Researcher: The target is a helix-turn-helix type 11 domain-containing protein from Pseudomonadota.

Target sequence: MTQQQFIFPEPKRDTLGSIVLFHLSRDHKGRTKGIKAGLLAVTTGIHERTLRTVISKLREEGVPVVGAPETGYYIAQTADELEECCAFLRSRAMHSLSIEARLRKVPLPALLGQLNLNT

Starting minibinder: QRRDLTEAEFDELRSQLERIVSEAIRRNEEYRSPPGIRRLRNQTVDAYAFAFGISDADRRRLKRVLRPALERLLAAQ

Folding the sequences together gives this model.
């Protein structure tokens, strides 16, 4: 059984992103190895508010950082963990589309159908 | 690309890392043992060395110079 190759070693222009990625990749892979945001902030020397921004940017770059209150942050290692990360992102996208549908005064299913027709 | 630090850069980074690791030790009992301090020091130095592209020589030197200060902190708890 072959372990999944992790996204590492491209140094990023964002130094804070590189620090966090290295830290997570070394010790915090998998659901049972998550680190709470407060402890991650202390061990990296990055303020917790900044840490959230850094994590968001890592996700934009394709790093599968999963975050939940129960587990803390970890890098996904399995298909199920990757799906959890993607489901979180999908939920945020659907929330934004729900807001757009409300502003346009249409049901969300109608807005989603309209987007499909335009693509 | 890896680079060597000037002595001014080295001292600034050493000071920052000492502060970070010291604060982590003070806040978290799991790091208040010789193996815990060694792991935390190595983890933090290695992450910053990677992020700043620091030579292996300076990375190892950072670990060496941080060791006595952290051992004193542990002893003074």
């Amino acid at each position: 059984m072959t372990q999944q190759q992790f996204i590492f070693p491209e140094p990023k222009r964002d130094t804070l992103g590189s620090i966090v990625l290295f830290h997570l990749s070394r010790d915090h892979k998998g659901r049972t190895k998550g680190i709470k945001a407060g402890l991650l902030a202390v061990t990296t020397g990055i303020h917790e508010r900044t840490l959230r921004t850094v994590i968001s940017k890592l996700r934009e770059e394709g790093v599968p950082v999963v975050g939940a209150p129960e587990t803390g942050y970890y890098i996904a290692q399995t298909a199920d963990e990757l799906e959890e990360c993607c489901a979180f992102l999908r939920s945020r996208a659907m929330h934004s589309l729900s807001i757009e549908a409300r502003l346009r005064k249409v049901p969300l299913p109608a807005l989603l159908g309209q987007l499909n027709l335009n693509t | 690309q890896r680079r060597d630090l000037t002595e001014a850069e080295f001292d600034e980074l050493r000071s920052q890392l000492e502060r970070i690791v010291s604060e982590a030790i003070r806040r978290n009992e799991e790091y208040r043992s010789p193996p815990g301090i060694r792991r935390l020091r190595n983890q933090t130095v290695d992450a910053y060395a990677f992020a700043f592209g620091i030579s292996d020589a300076d990375r190892r030197r950072l670990k060496r110079v941080l060791r006595p200060a952290l051992e004193r902190l542990l002893a003074a708890q």

Modeller: All structures and binding outcomes here are computational estimates, and none has been measured.

Researcher: Suppose the binder carries Q43S. Does it become a poorer binder?

Modeller: No, it is predicted to be about as good, so the baseline stays. Q43, in helix 2, packs against target H23 and hydrogen-bonds to target D27. Serine keeps only the hydrogen bond, suggesting that the packing is dispensable.

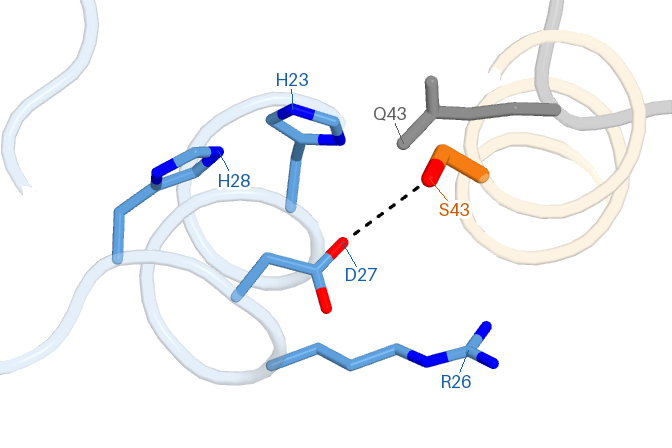
Q43S near target H23 and D27, with the old side chain gray, the new one orange and target residues blue. These views use one predicted model apiece and draw its polar contacts as dashes; the discussion ignores those that don't recur across predictions.

Researcher: Is complex formation favoured or disfavoured by N28E with E30G?

Modeller: Disfavoured, by prediction. In the binder's loop, N28 rests against target L39, which E30 only grazes. The variant cannot be placed reliably, so its contacts are unknown.

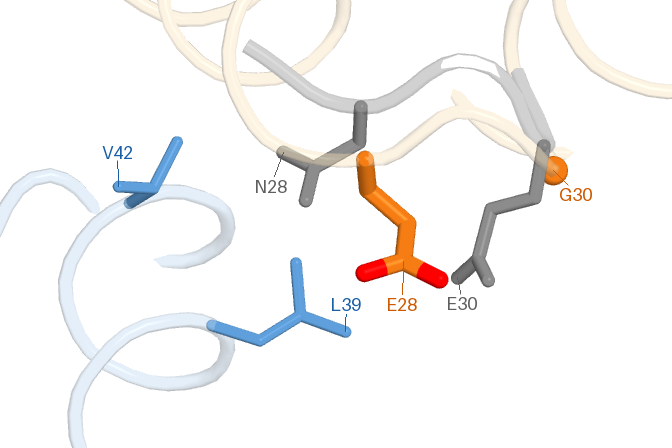
N28E and E30G beside target L39 and V42.

Researcher: If we swap in R27T, does the binder hold on any differently?

Modeller: Yes, its predicted hold weakens, with no dependable pose. R27, in helix 1, lies against target V42, and threonine may be too short to replace arginine's long carbon stem.

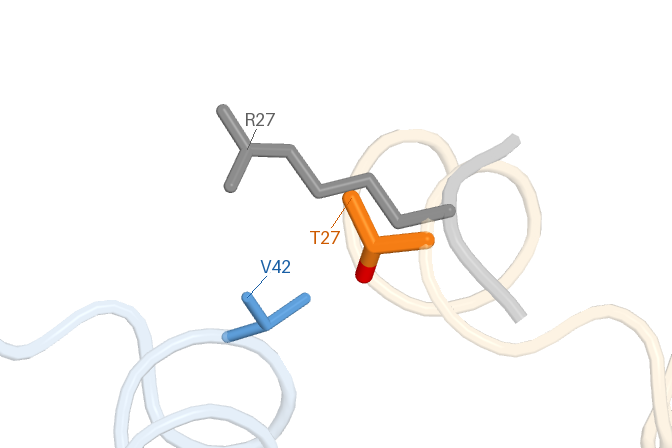
R27T beside target V42.

Researcher: Would E23L, D46F and A47M together make a poorer binder?

Modeller: Yes, a poorer one is predicted. E23, in helix 1, brushes target V42. In helix 2, D46 and A47 meet target F22, and D46 forms a salt bridge with target R26. The new arrangement is uncertain, but losing that charge pair or crowding the helix could hurt.

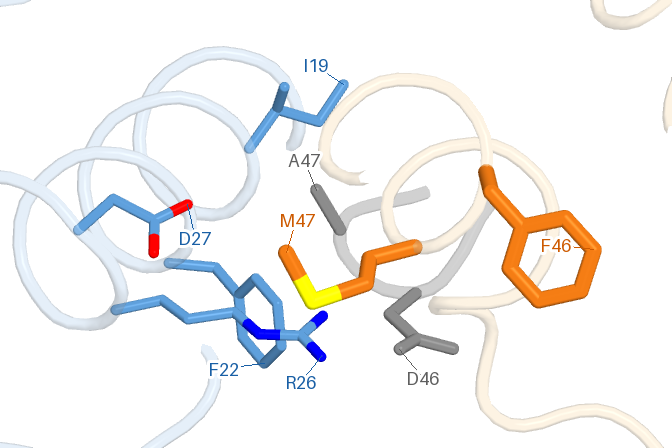
A47M and D46F near target F22 and R26.

Researcher: Do L40S, D46V and A47F favour or disfavour the complex?

Modeller: They disfavour it in the model, leaving no clear docking. Serine shortens the helix 2 leucine that meets target T43, valine cannot form a salt bridge with target R26, and phenylalanine adds bulk facing target F22. Any of these could be responsible.

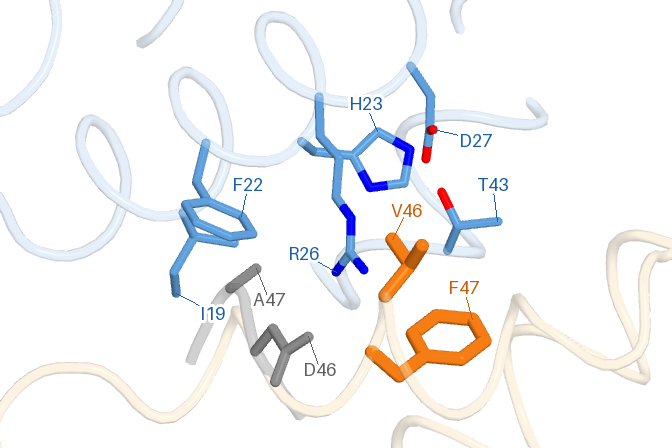
A47F and D46V near target I19, F22 and R26.

Researcher: Does F50L change the binder's hold?

Modeller: Yes, it is expected to loosen. F50, in helix 2, packs against target S18 and F22. Leucine's placement is unresolved, but since it is also hydrophobic, the ring's size or flat shape probably matters.

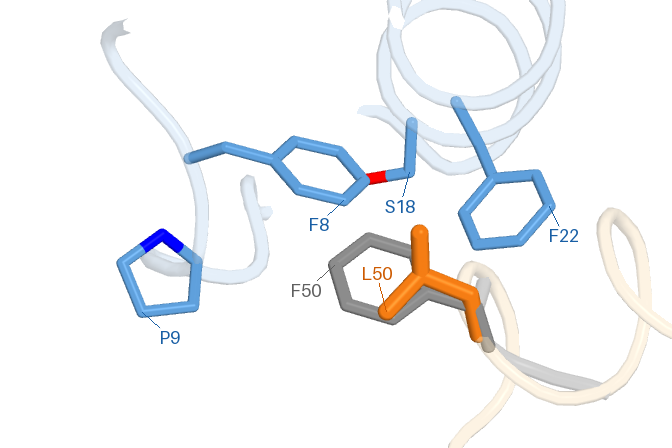
F50L beside target S18 and F22.

Researcher: Suppose Y48F is present. Is binding poorer?

Modeller: Yes, predicted binding is poorer, with no settled pose. Y48, in helix 2, contacts target I19 and hydrogen-bonds to the backbone of target T44. Phenylalanine lacks only the hydroxyl, which points to that bond being valuable.

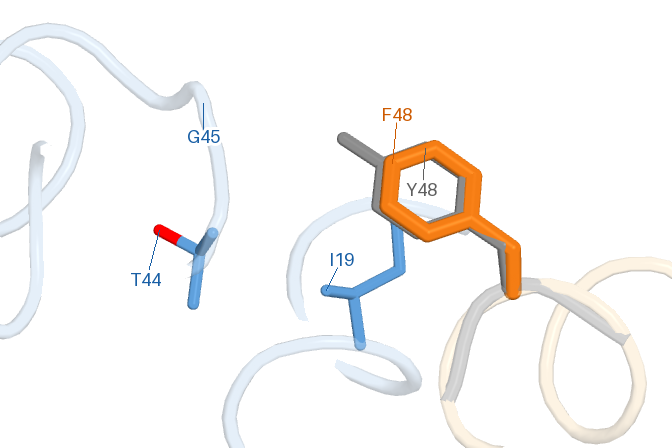
Y48F near target I19 and T44.

Researcher: Is association favoured or disfavoured by Y31T, Q43N and Y48A?

Modeller: Disfavoured, as computed, and the new contacts are unclear. The mutations remove the loop ring resting on target T43, shorten the side chain reaching target H23 and D27, and strip binder Y48 of ring and hydroxyl. Given Y48F, that last loss plausibly contributes.

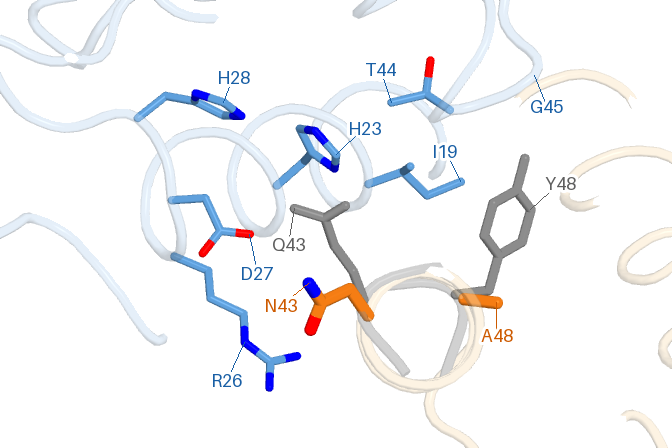
Q43N and Y48A near target I19, H23, D27 and T44.

Researcher: With L40M, D46T and F50N, does the binder grip differently?

Modeller: Yes, its modelled grip weakens, and no reliable placement emerges. The original residues meet target T43, R26 and F22, respectively. Methionine stays hydrophobic, but the salt bridge and aromatic ring are both forfeited, and their effects cannot be separated.

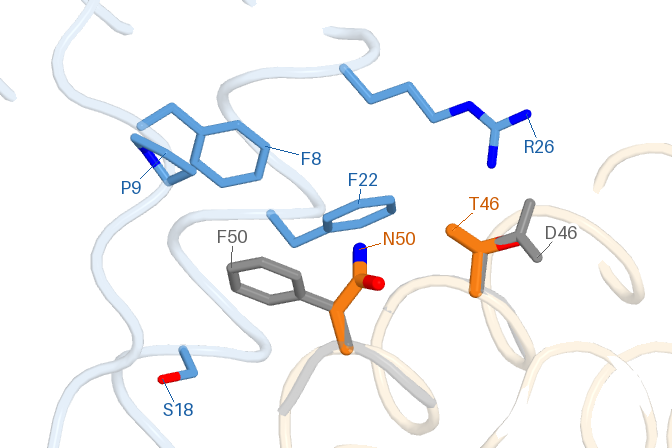
F50N and D46T near target S18, F22 and R26.

Researcher: Would A47S with F52L make a poorer binder?

Modeller: No, a better one is predicted, and it becomes the baseline. In helix 2, A47 packs against target F22 and F52 against target T15. Afterwards, S47 only skims target I19, F22 and H23, and L52 just reaches target T15. These lighter contacts do not explain the gain.

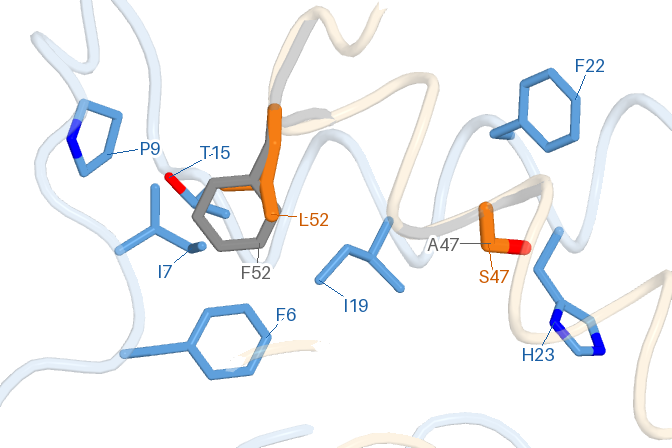
F52L and A47S near target T15, I19 and F22.

Researcher: Is complex formation favoured or disfavoured by R3Y with L13W?

Modeller: Strongly disfavoured, by prediction. R3, in the binder's opening loop, grazes target F8 and P9, while L13, in helix 1, sits against target I7. Tryptophan might be too bulky there, but with paired mutations and no trustworthy pose, that is a guess.

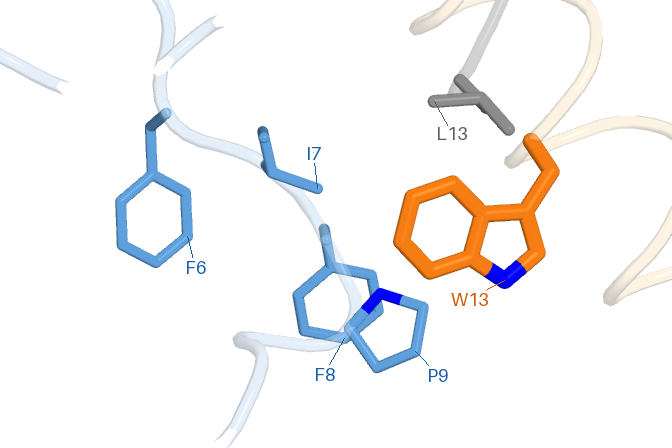
L13W near target I7 and F8.

Researcher: If we swap in N28F, does the hold change?

Modeller: Yes, it is predicted to improve, and this design becomes the baseline. The loop asparagine now only brushes target L39 and V42, whereas phenylalanine packs against both, probably suiting that hydrophobic patch. Binder I20 also gains contact with target T44, and binder F50 with target S18.

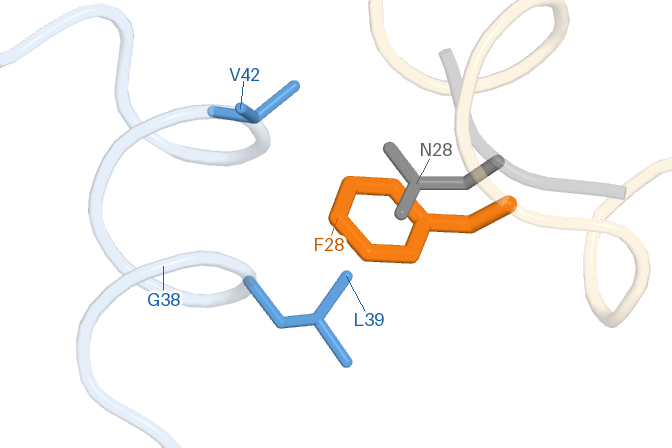
N28F beside target L39 and V42.

Researcher: Suppose we add T44D, Y48M and F50Y. Is the binder poorer?

Modeller: Yes, far poorer in the model, with no convincing pose. Binder T44, in helix 2, hydrogen-bonds to the backbone of target T43, and aspartate brings a charge there. Methionine removes the hydroxyl reaching target T44, while tyrosine adds one near target S18 and F22. Each could contribute.

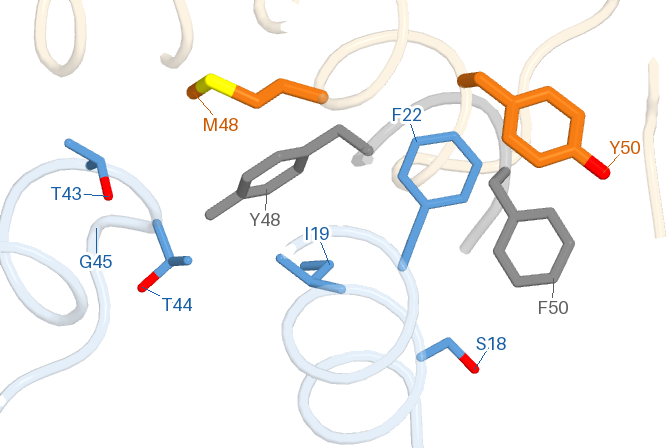
Y48M and F50Y near target I19, F22 and T44.

Researcher: Does V21G favour or disfavour the complex?

Modeller: It favours it, as computed, and joins the baseline. Neither residue at this helix 1 position steadily touches the target. Binder S47 gains packing against target F22, while binder I20 loses contact with target T44, and binder L40 and T44 lose theirs with target T43. The binder may settle differently, but the contacts give no clear reason.

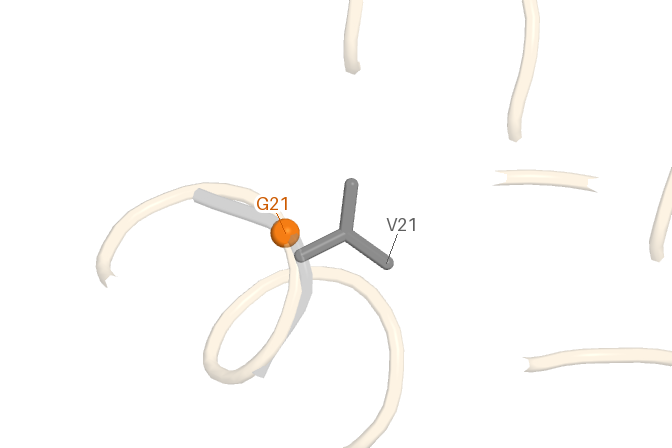
V21G, with no target residue close enough to draw.

Researcher: Do N42Y and Q43E alter the binder's hold?

Modeller: Yes, the predicted hold weakens. Position 42, in helix 2, grazes target R26 either way. Binder E43 still meets target H23, but replaces the hydrogen bond to target D27 with a nearby like charge. Repulsion is plausible, though other contacts shift too: binder S47 trades packing against target F22 for a hydrogen bond to target H23.

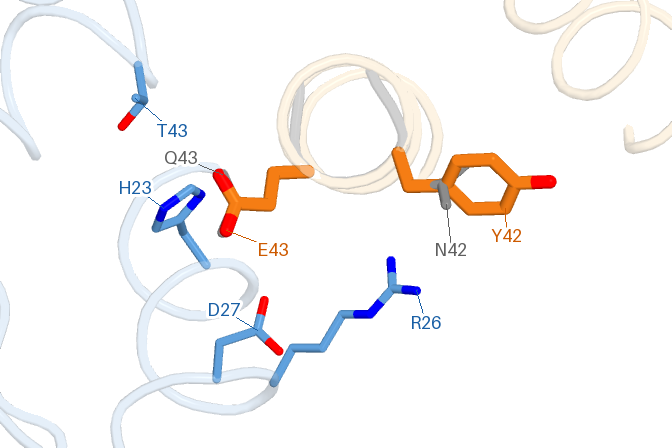
Q43E and N42Y near target H23, R26 and D27.

Researcher: Would F50K make a poorer binder?

Modeller: Yes, a far poorer one is predicted. Lysine still lies against target F22 but loses target S18. As with leucine, the missing ring seems costly, and a charge in this packed site may add to the penalty.

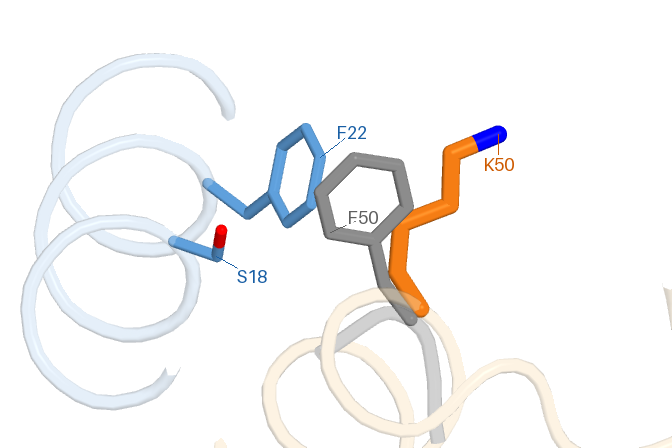
F50K beside target S18 and F22.

Researcher: Is association favoured or disfavoured by I37V?

Modeller: Neither; predicted association is about the same, so the baseline stays. Neither side chain at this helix 2 position makes lasting contact with the target.

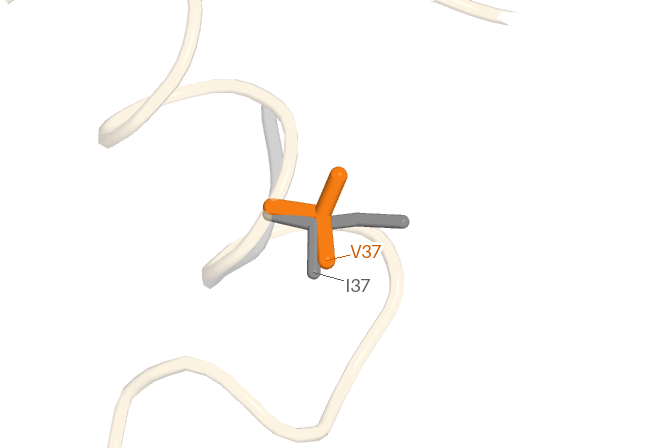
I37V, with no target residue close enough to draw.

Researcher: If we swap in E12A, is the hold any different?

Modeller: Not really, by prediction, so the baseline keeps E12. Both glutamate and alanine pack against target F8 from helix 1, suggesting that the charge adds little.

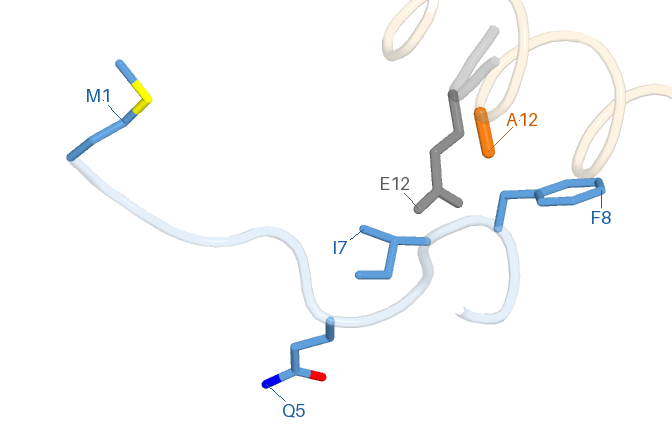
E12A near target I7 and F8.

Researcher: Suppose E12A comes with Q16R and Y31F. Is binding poorer?

Modeller: No, predicted binding is better, and all three are kept. Q16, in helix 1, has no steady partner, but arginine forms a salt bridge with target E10, packs against target P11 and hydrogen-bonds to the backbone of target G45. Binder F31 retains tyrosine's contacts with target L39 and T43, while binder A12 leaves target F8. Binder L52 settles onto target T15, and binder Q43 loses its bond to target D27. Arginine is the likeliest contributor, though no design isolates it.

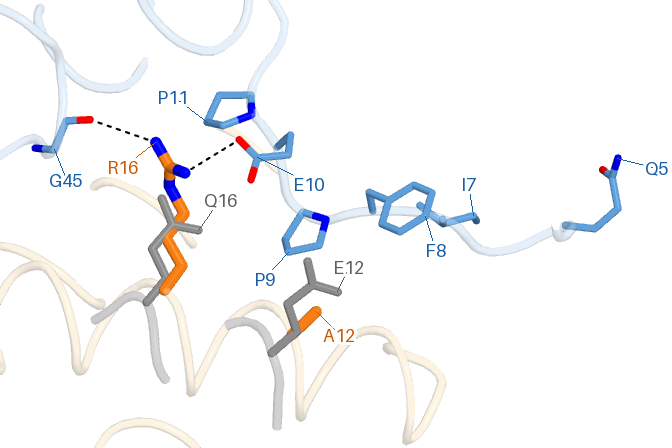
E12A and Q16R near target F8, E10, P11 and G45.

Researcher: Which design is best overall?

Modeller: That last one, predicted to bind far better than the start, with a confidently modelled interface. It carries E12A, Q16R, V21G, N28F, Y31F, A47S and F52L.

Final sequence: QRRDLTEAEFDALRSRLERIGSEAIRRFEEFRSPPGIRRLRNQTVDSYAFALGISDADRRRLKRVLRPALERLLAAQ

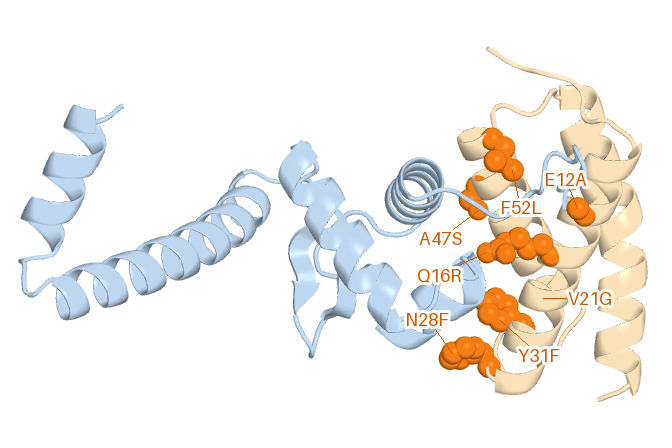
The final complex, with the target pale blue, the binder pale orange and mutated side chains as orange spheres.

Researcher: What does this target want from a binder?

Modeller: The predictions favour phenylalanine at binder position 50 against target F22, and tyrosine at 48 to reach target I19 and the T44 backbone. They also favour aromatic rings at binder 28 and 31 over target L39, V42 and T43, with a long arginine at 27 alongside. Less certainly, because the evidence comes from combined mutations, they favour arginine at binder 16 facing target E10, aspartate at 46 facing target R26, and a small residue at 47.

They argue against removing the binder's Y48 hydroxyl or replacing its F50, especially with lysine. More tentatively, they discourage bulk at binder 13 or 47 and a negative charge beside target D27.